# Minibinder swaps against the KBTBD12 BACK domain

The binder covered a mostly helical surface on the BACK domain of human Kelch repeat and BTB domain-containing protein 12 (KBTBD12), where leucines and valines lie among charged side chains. The 79-residue minibinder faced it with helices 1 and 3.

Target sequence: CLGIYYFAKQIGAEDLSDRSKKYLYQHFAEVSLHEEILEIEVHQFLTLIKSDDLNISREESILDLVLRWVNHNKELRTVHLVELLKQVRLELVNPSFLRQALR

Starting binder: SLPKPIVAKVLLERQREAARRRGNKRLERYLEEQLREFDEIAKSDEPDAADRMIDIALAAHDVYKEVRRREERERAANQ

Modelled complex:
């Protein structure tokens, strides 16, 4: 299993192996729940969220991760919220999930 | 706490953009009207402005998903 902290360091690096990327994106729902992913710096996090490989993941999981990442350091990260949300296909999110997230 | 009206606004904008890409002009115009109402409430001093803004976005999302569901049924019936 790929370590979350190694994944976080490798997302922004040009030498991340394609095999490690493929494994991570195939298991995104599970990996996104690990607290270590919340420590990724903004550049690396944006790279993760913008990846076309995330299109096979549930959009609710992606939204949940974005919100949790911003909340982990709101002072420094809230300025990026709009840019991150624009990468999420919010129109695909289940209405019940969205109500829970906004209420 | 998370600024939920920001999420609500981005949702409305994405719905409007998606309706535009799909060529659904009636849905696009409806969503433009919702965005205008959203913005008017955002400028108000009403104590429930944030809740009303979120209500607008959630109601619009229900409409968006219903239209999408009808479009998908029509496409499936034509196959």

Every structure here, like every gain, loss or unchanged result, was estimated by computation rather than measured. Each design was made from, and compared with, the best one so far, called the parent.

## 1. L2I/V10A/D62E

Binder Leu2 touched target Leu67, Val10 touched Leu85 and Leu90, and Asp62 paired with Arg99. Computed binding went up, and this design became the parent. Ile2 moved to target Val70 and Asn71, while Ala10 kept only Leu85. The longer Glu62 retained the salt bridge and reached Pro95, and binder Asp51 paired with target Arg103. These additions may have helped, though no swap was isolated.

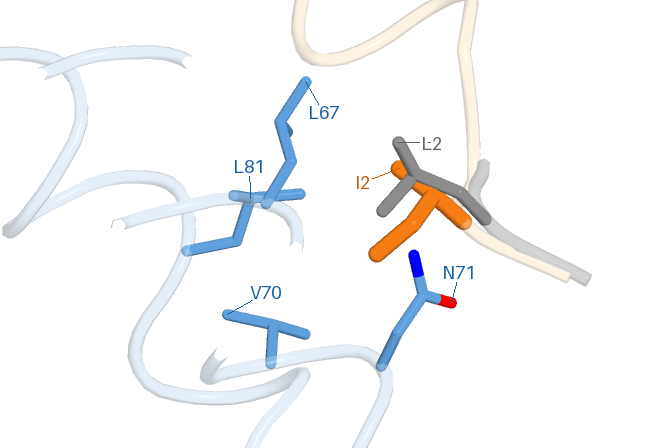
L2I, with the old side chain gray, the new one orange, and target Leu67, Val70 and Asn71 blue. The close-ups each come from a single predicted structure, whose polar contacts are dashed; a bond that most other predictions lack is treated as absent in the text.

## 2. P3R/R14Q/D51F

Binder Pro3 lay against target Thr78 and Leu81, while Arg14 and Asp51 formed salt bridges with Glu91 and Arg103. The design was predicted to bind more weakly. Gln14 gained backbone hydrogen bonds, but both bridges disappeared and Arg3 approached target Lys74, probably adding repulsion.

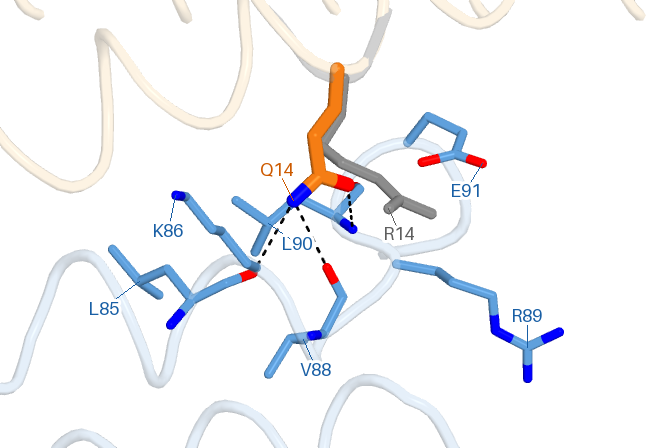
R14Q with target Leu85, Val88, Leu90 and Glu91.

## 3. K4Y/D55Y/L58W

Binder Lys4 touched target Leu102 and hydrogen-bonded to the Arg103 backbone, Asp55 paired with Arg103, and Leu58 sat among Leu98, Arg99 and Leu102. Computed binding fell sharply. The binder could not be placed reliably, so crowding by the aromatic rings was only a guess.

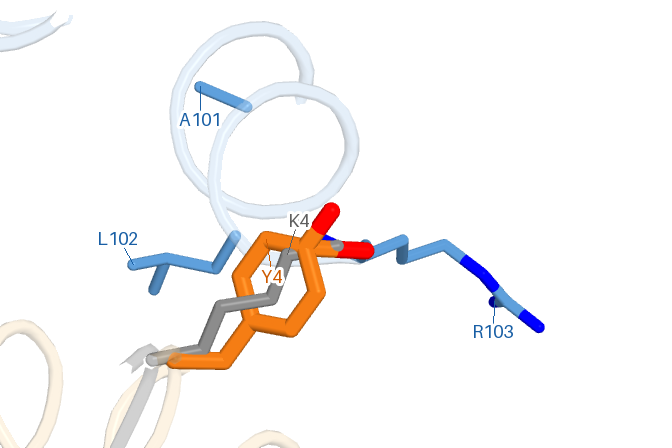
K4Y with target Ala101, Leu102 and Arg103.

## 4. I2S/L58Q/H61W

Binder Ile2 met target Val70 and Asn71, and Leu58 and His61 shared Leu98. His61 also touched Glu91 and Pro95 and hydrogen-bonded to the Val93 backbone. The swaps were predicted to diminish binding greatly. No dependable complex emerged; polar glutamine may have suited the target's leucines poorly.

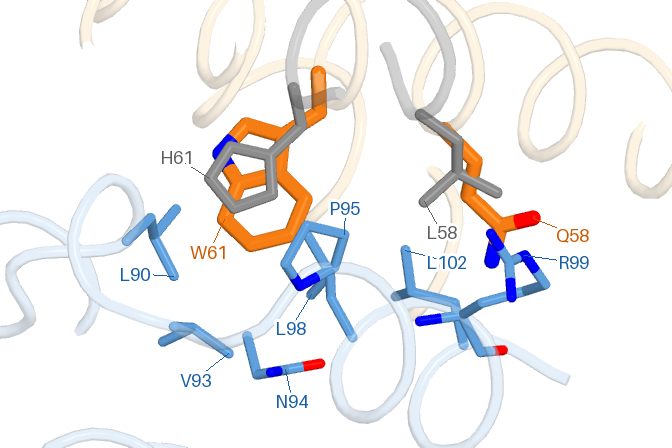
H61W/L58Q with target Val93, Pro95, Leu98 and Leu102.

## 5. V7I/A18K/H61L

Binder Val7 rested on target Leu85 and Leu102, Ala18 on Glu91, and His61 against the Val93 backbone. Much weaker binding was predicted, with the placement uncertain. Leucine cannot make histidine's side-chain hydrogen bond, one possible cause.

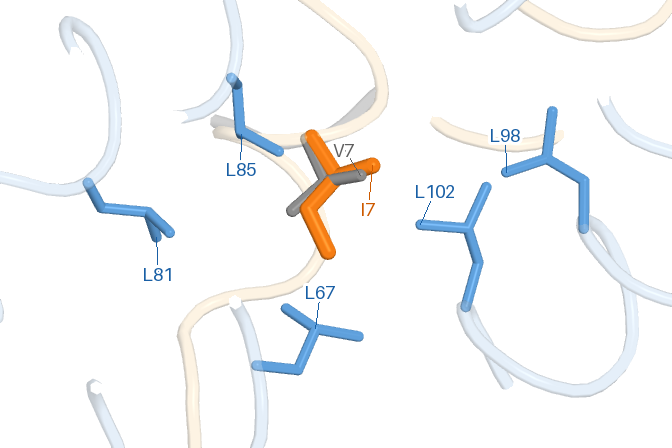
V7I with target Leu85, Leu98 and Leu102.

## 6. L11V/E40A/D45G/Y64F

Binder Leu11 touched target Leu90 and Leu98, and Tyr64 touched Glu91; binder Glu40 and Asp45 had no lasting partners. Computed binding held about level, and the parent stayed. Val11 and Phe64 kept the same neighbours, suggesting that leucine's length and tyrosine's hydroxyl were dispensable.

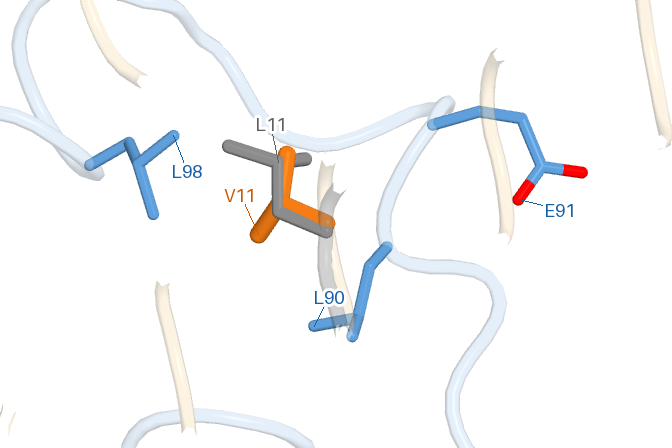
L11V with target Leu90, Glu91 and Leu98.

## 7. A10V/R14Q/E62D

Binder Ala10 touched target Leu85, while Arg14 and Glu62 paired with Glu91 and Arg99. Predicted binding was essentially unchanged, so the swaps were dropped. Val10 regained target Leu90 and Asp62 kept its bridge. Gln14 hydrogen-bonded to the target backbone at Leu85, Val88 and Leu90, perhaps offsetting the lost salt bridges to Glu91.

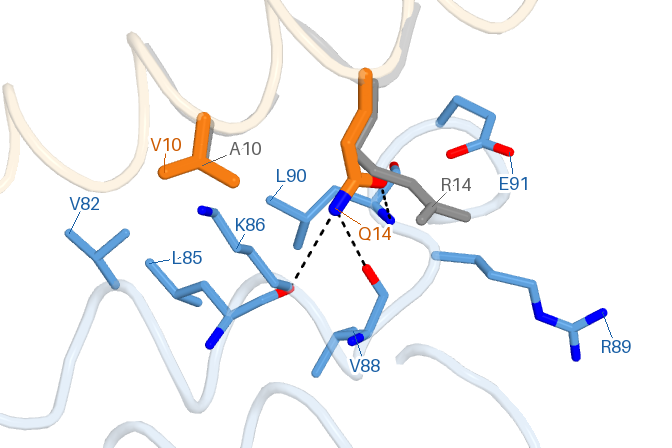
R14Q/A10V with target Leu85, Val88, Leu90 and Glu91.

## 8. S1Q/I2W/V7F

Binder Ser1 grazed target Lys74, Ile2 met Val70 and Asn71, and Val7 met Leu85 and Leu102. Computed binding went down steeply. Yet Gln1 hydrogen-bonded to target Lys74, and both rings reached Leu67, Ala101 and Leu102. Their bulk may have shifted helix 1, since binder Ile6 left target Leu81.

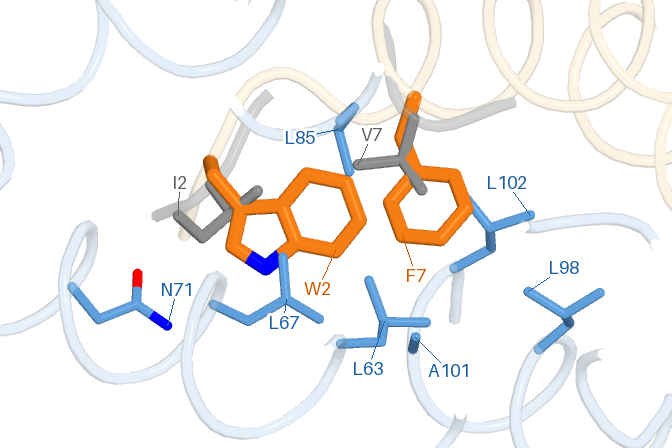
V7F/I2W with target Leu67, Ala101 and Leu102.

## 9. K4E/L11F/I54Q

Binder Lys4 and Ile54 both contacted target Leu102 and Arg103, and Leu11 lay on Leu90 and Leu98. The design was predicted to bind far more weakly. With no trustworthy arrangement to inspect, crowding at position 11 and lost hydrophobic cover for target Leu102 remained conjectures.

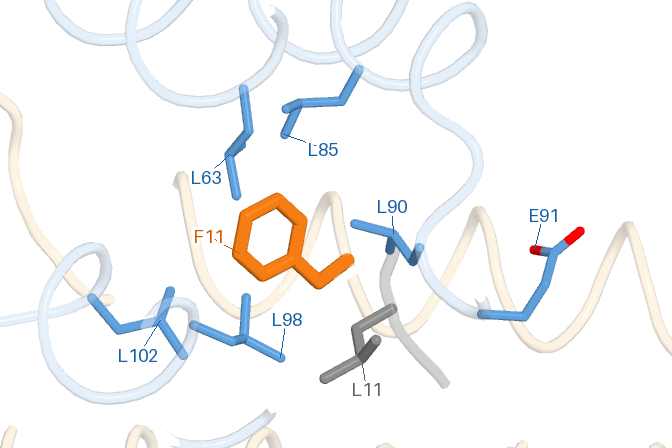
L11F with target Leu85, Leu90 and Leu98.

## 10. P3I/P5V/R14A/L31H

Binder Pro3 touched target Thr78 and Leu81, and Arg14 contacted Arg89, Leo90 and Glu91; binder Pro5 and Leu31 had no regular target contact. The swaps were predicted to boost binding slightly and were carried forward. Ile3 spanned target Val70, Lys74 and Leu81, while Ile2 lost its contacts and Ala14 only skimmed the surface. The new packing, or a steadier helix without the prolines, may have outweighed losing Arg14's salt bridge.

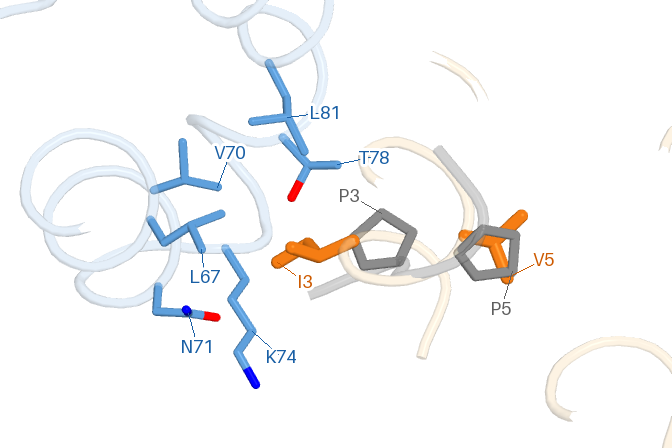
P3I/P5V with target Val70, Lys74 and Leu81.

## 11. A14H/I54E/L58E

Binder Ala14 brushed target Leu90 and Glu91, while Ile54 and Leu58 covered Leu102. Computed binding dropped heavily, leaving no reliable placement. Putting carboxylates against a hydrophobic patch was probably costly, because they must shed water there.

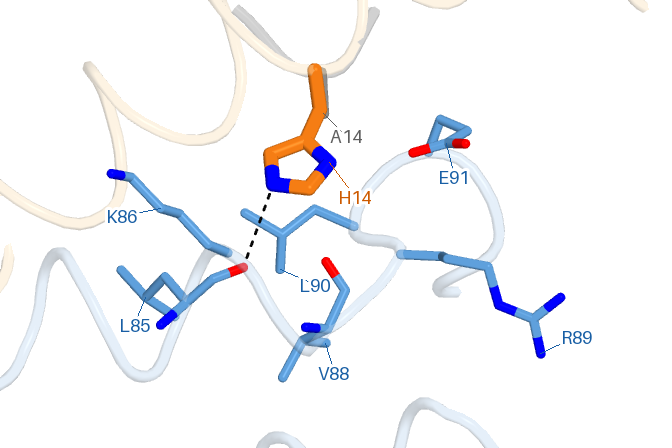
A14H with target Arg89, Leu90 and Glu91.

## 12. K4M/I6F/D51Y

Binder Lys4 bonded to the target's Arg103 backbone, Ile6 touched Leu81, and Asp51 no longer had a steady partner. The prediction was for weaker binding. Phe6 added target Thr78 and Val82, and Tyr51 found no partner. Met4 kept packing but lacked the hydrogen bond, a plausible contributor.

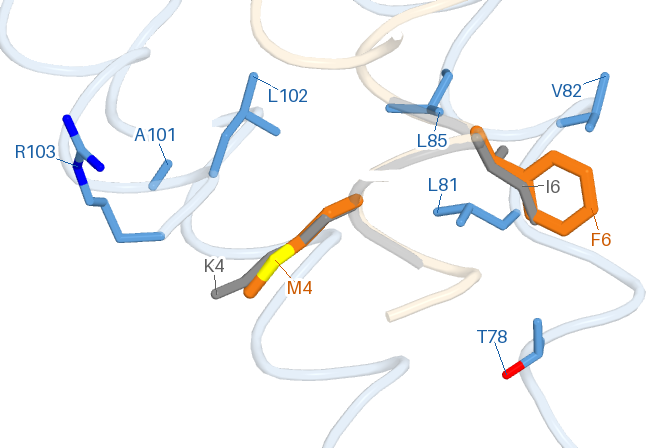
I6F/K4M with target Leu81, Val82, Leu102 and Arg103.

## 13. L11V/Q15D/A42G

Binder Leu11 sat on target Leu90 and Leu98, Gln15 grazed Glu91, and Ala42 made no lasting contact. Computed binding edged up, making this the parent. Val11 kept both leucines, and binder Lys65 gained a hydrogen bond to the target's Glu91 backbone, although Val7 left Leu85. The swapped residues' own contacts did not explain the gain.

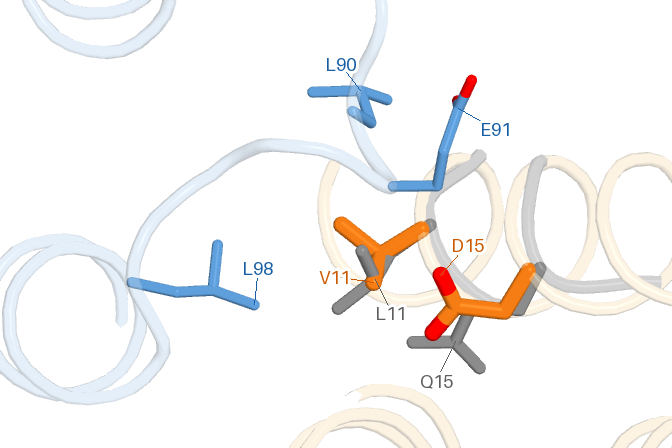
L11V/Q15D with target Leu90, Glu91 and Leu98.

## 14. A14Y/A18K/Y64H

Binder Ala18 and Tyr64 touched target Glu91, which Ala14 only brushed. The design was predicted to bind about as tightly as the parent and was not kept. Tyr14 lay along target Arg89 to Glu91, Lys18 touched Glu91, and His64 hydrogen-bonded to it. Losses elsewhere, including binder Leu58's contact with target Leu102, may have cancelled any benefit.

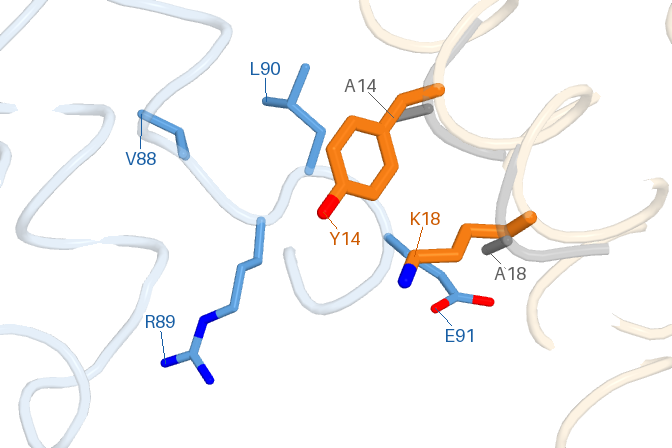
A14Y/A18K with target Arg89, Leu90 and Glu91.

## 15. V7I/L58V/Y64R

Binder Val7 touched target Leu102, Leu58 spanned Leu98, Arg99 and Leu102, and Tyr64 met Glu91. Computed binding slipped slightly. Val58 reached only Arg99, probably being too short for the leucines. Ile7 added target Leu67 and Leu85, and Arg64 bonded to the Glu91 backbone, perhaps softening the loss.

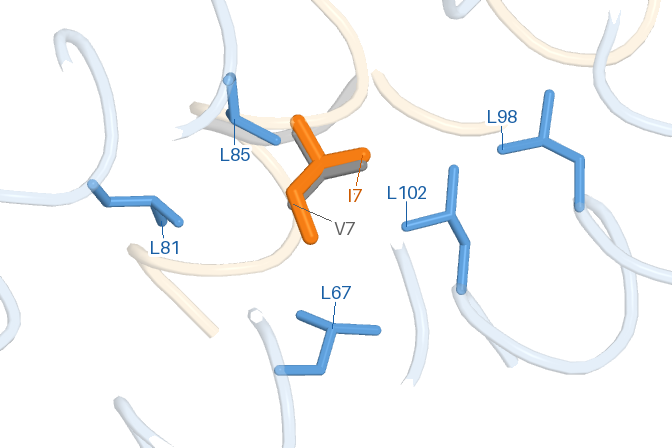
V7I with target Leu67, Leu85 and Leu102.

## 16. K4W/A14Y/L58Y/H61M

Binder Lys4 and His61 held the target backbone at Arg103 and Val93, Leu58 covered Leu98 and Leu102, and Ala14 skimmed Leu90. These swaps were predicted to diminish binding severely. The resulting geometry was uncertain, but replacing both hydrogen-bonding residues while enlarging position 58 could have been responsible.

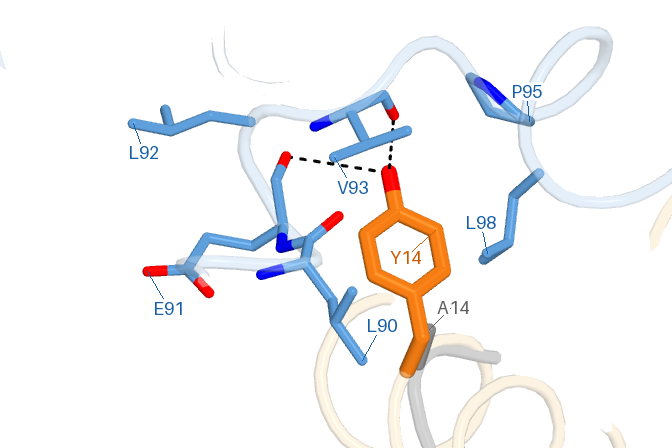
A14Y with target Leu90, Glu91 and Val93, the old binder laid onto the new pose.

## 17. I6L/H61W/E62Y

Binder Ile6 touched target Leu81, His61 bonded to the Val93 backbone, and Glu62 paired with Arg99. Computed binding went far down. Leu6 kept its neighbour, but Trp61 packed without the backbone bond, and Tyr62 traded the salt bridge for a hydrogen bond. Extra ring surface apparently could not replace those polar interactions.

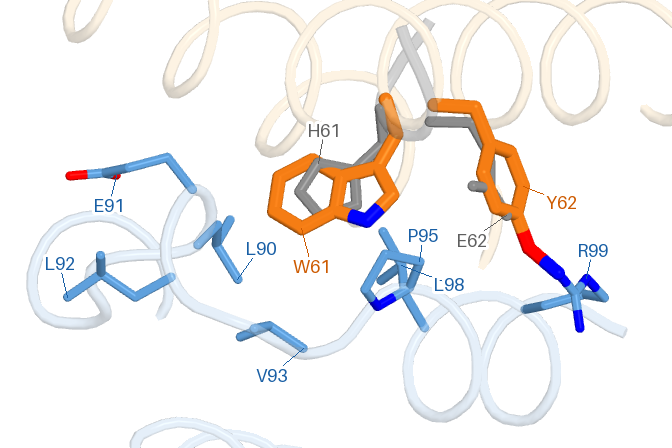
H61W/E62Y with target Val93, Pro95 and Arg99.

## 18. K4Q/D15M/R21Y/Y64L

Binder Lys4 bonded to the target's Arg103 backbone; Arg21 paired with target Glu91, which Tyr64 touched and Asp15 grazed. The design was predicted to bind more weakly. Leu64 reached target Leu90, but Gln4 lost the hydrogen bond, Tyr21 lost the bridge, and binder Ile3 and Ile6 left target Leu81. Any of these losses might have contributed.

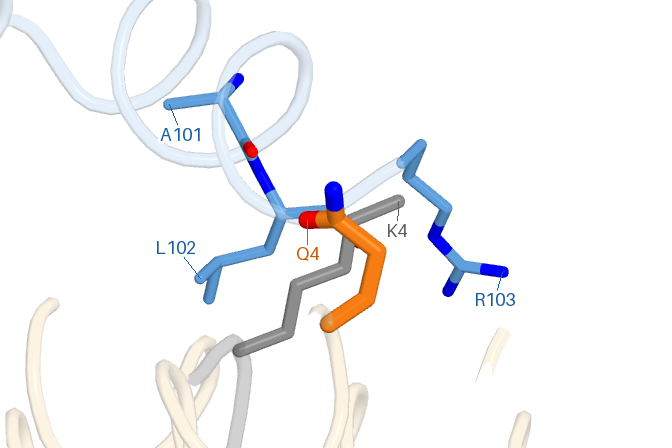
K4Q with target Ala101, Leu102 and Arg103.

## The resulting binder

Design 13 was the best overall and was predicted to bind far more tightly than the start. It combined the swaps of designs 1, 10 and 13.

Final sequence: SIIKVIVAKAVLEADREAARRRGNKRLERYHEEQLREFDEIGKSDEPDAADRMIDIALAAHEVYKEVRRREERERAANQ

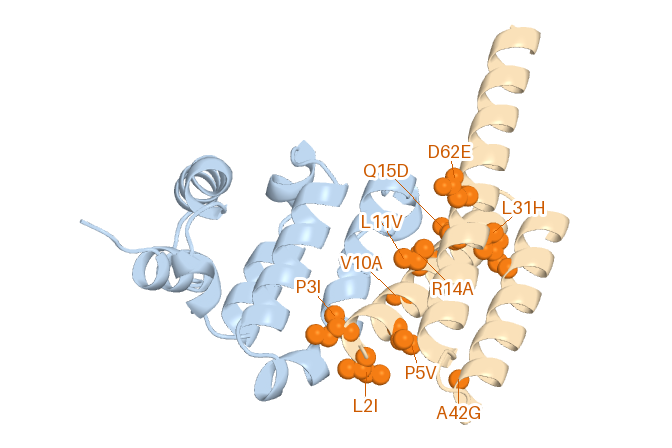
The final complex, with the target pale blue, the binder pale orange and side chains that differ from the start as orange spheres.

## What this target wanted

Because swaps came in groups, preferences at single positions were inferred. The predictions favored aliphatic binder side chains over the target's leucines: Ile3 and Ile6 on Leu81, alanine or valine at 10 on Leu85, valine or leucine at 11 on Leu90 and Leu98, and Val7, Ile54 and Leu58 around Leu102.

They also favored binder Lys4 and His61 bonding to the target backbone at Arg103 and Val93, and an acid at 62 facing Arg99. Binder positions 14 and 64, near target Glu91, tolerated more variety. The changes to avoid, by these predictions, were replacing Lys4 or His61, putting polar or charged residues at 54 or 58, and putting aromatic rings at 7, 11 or 58.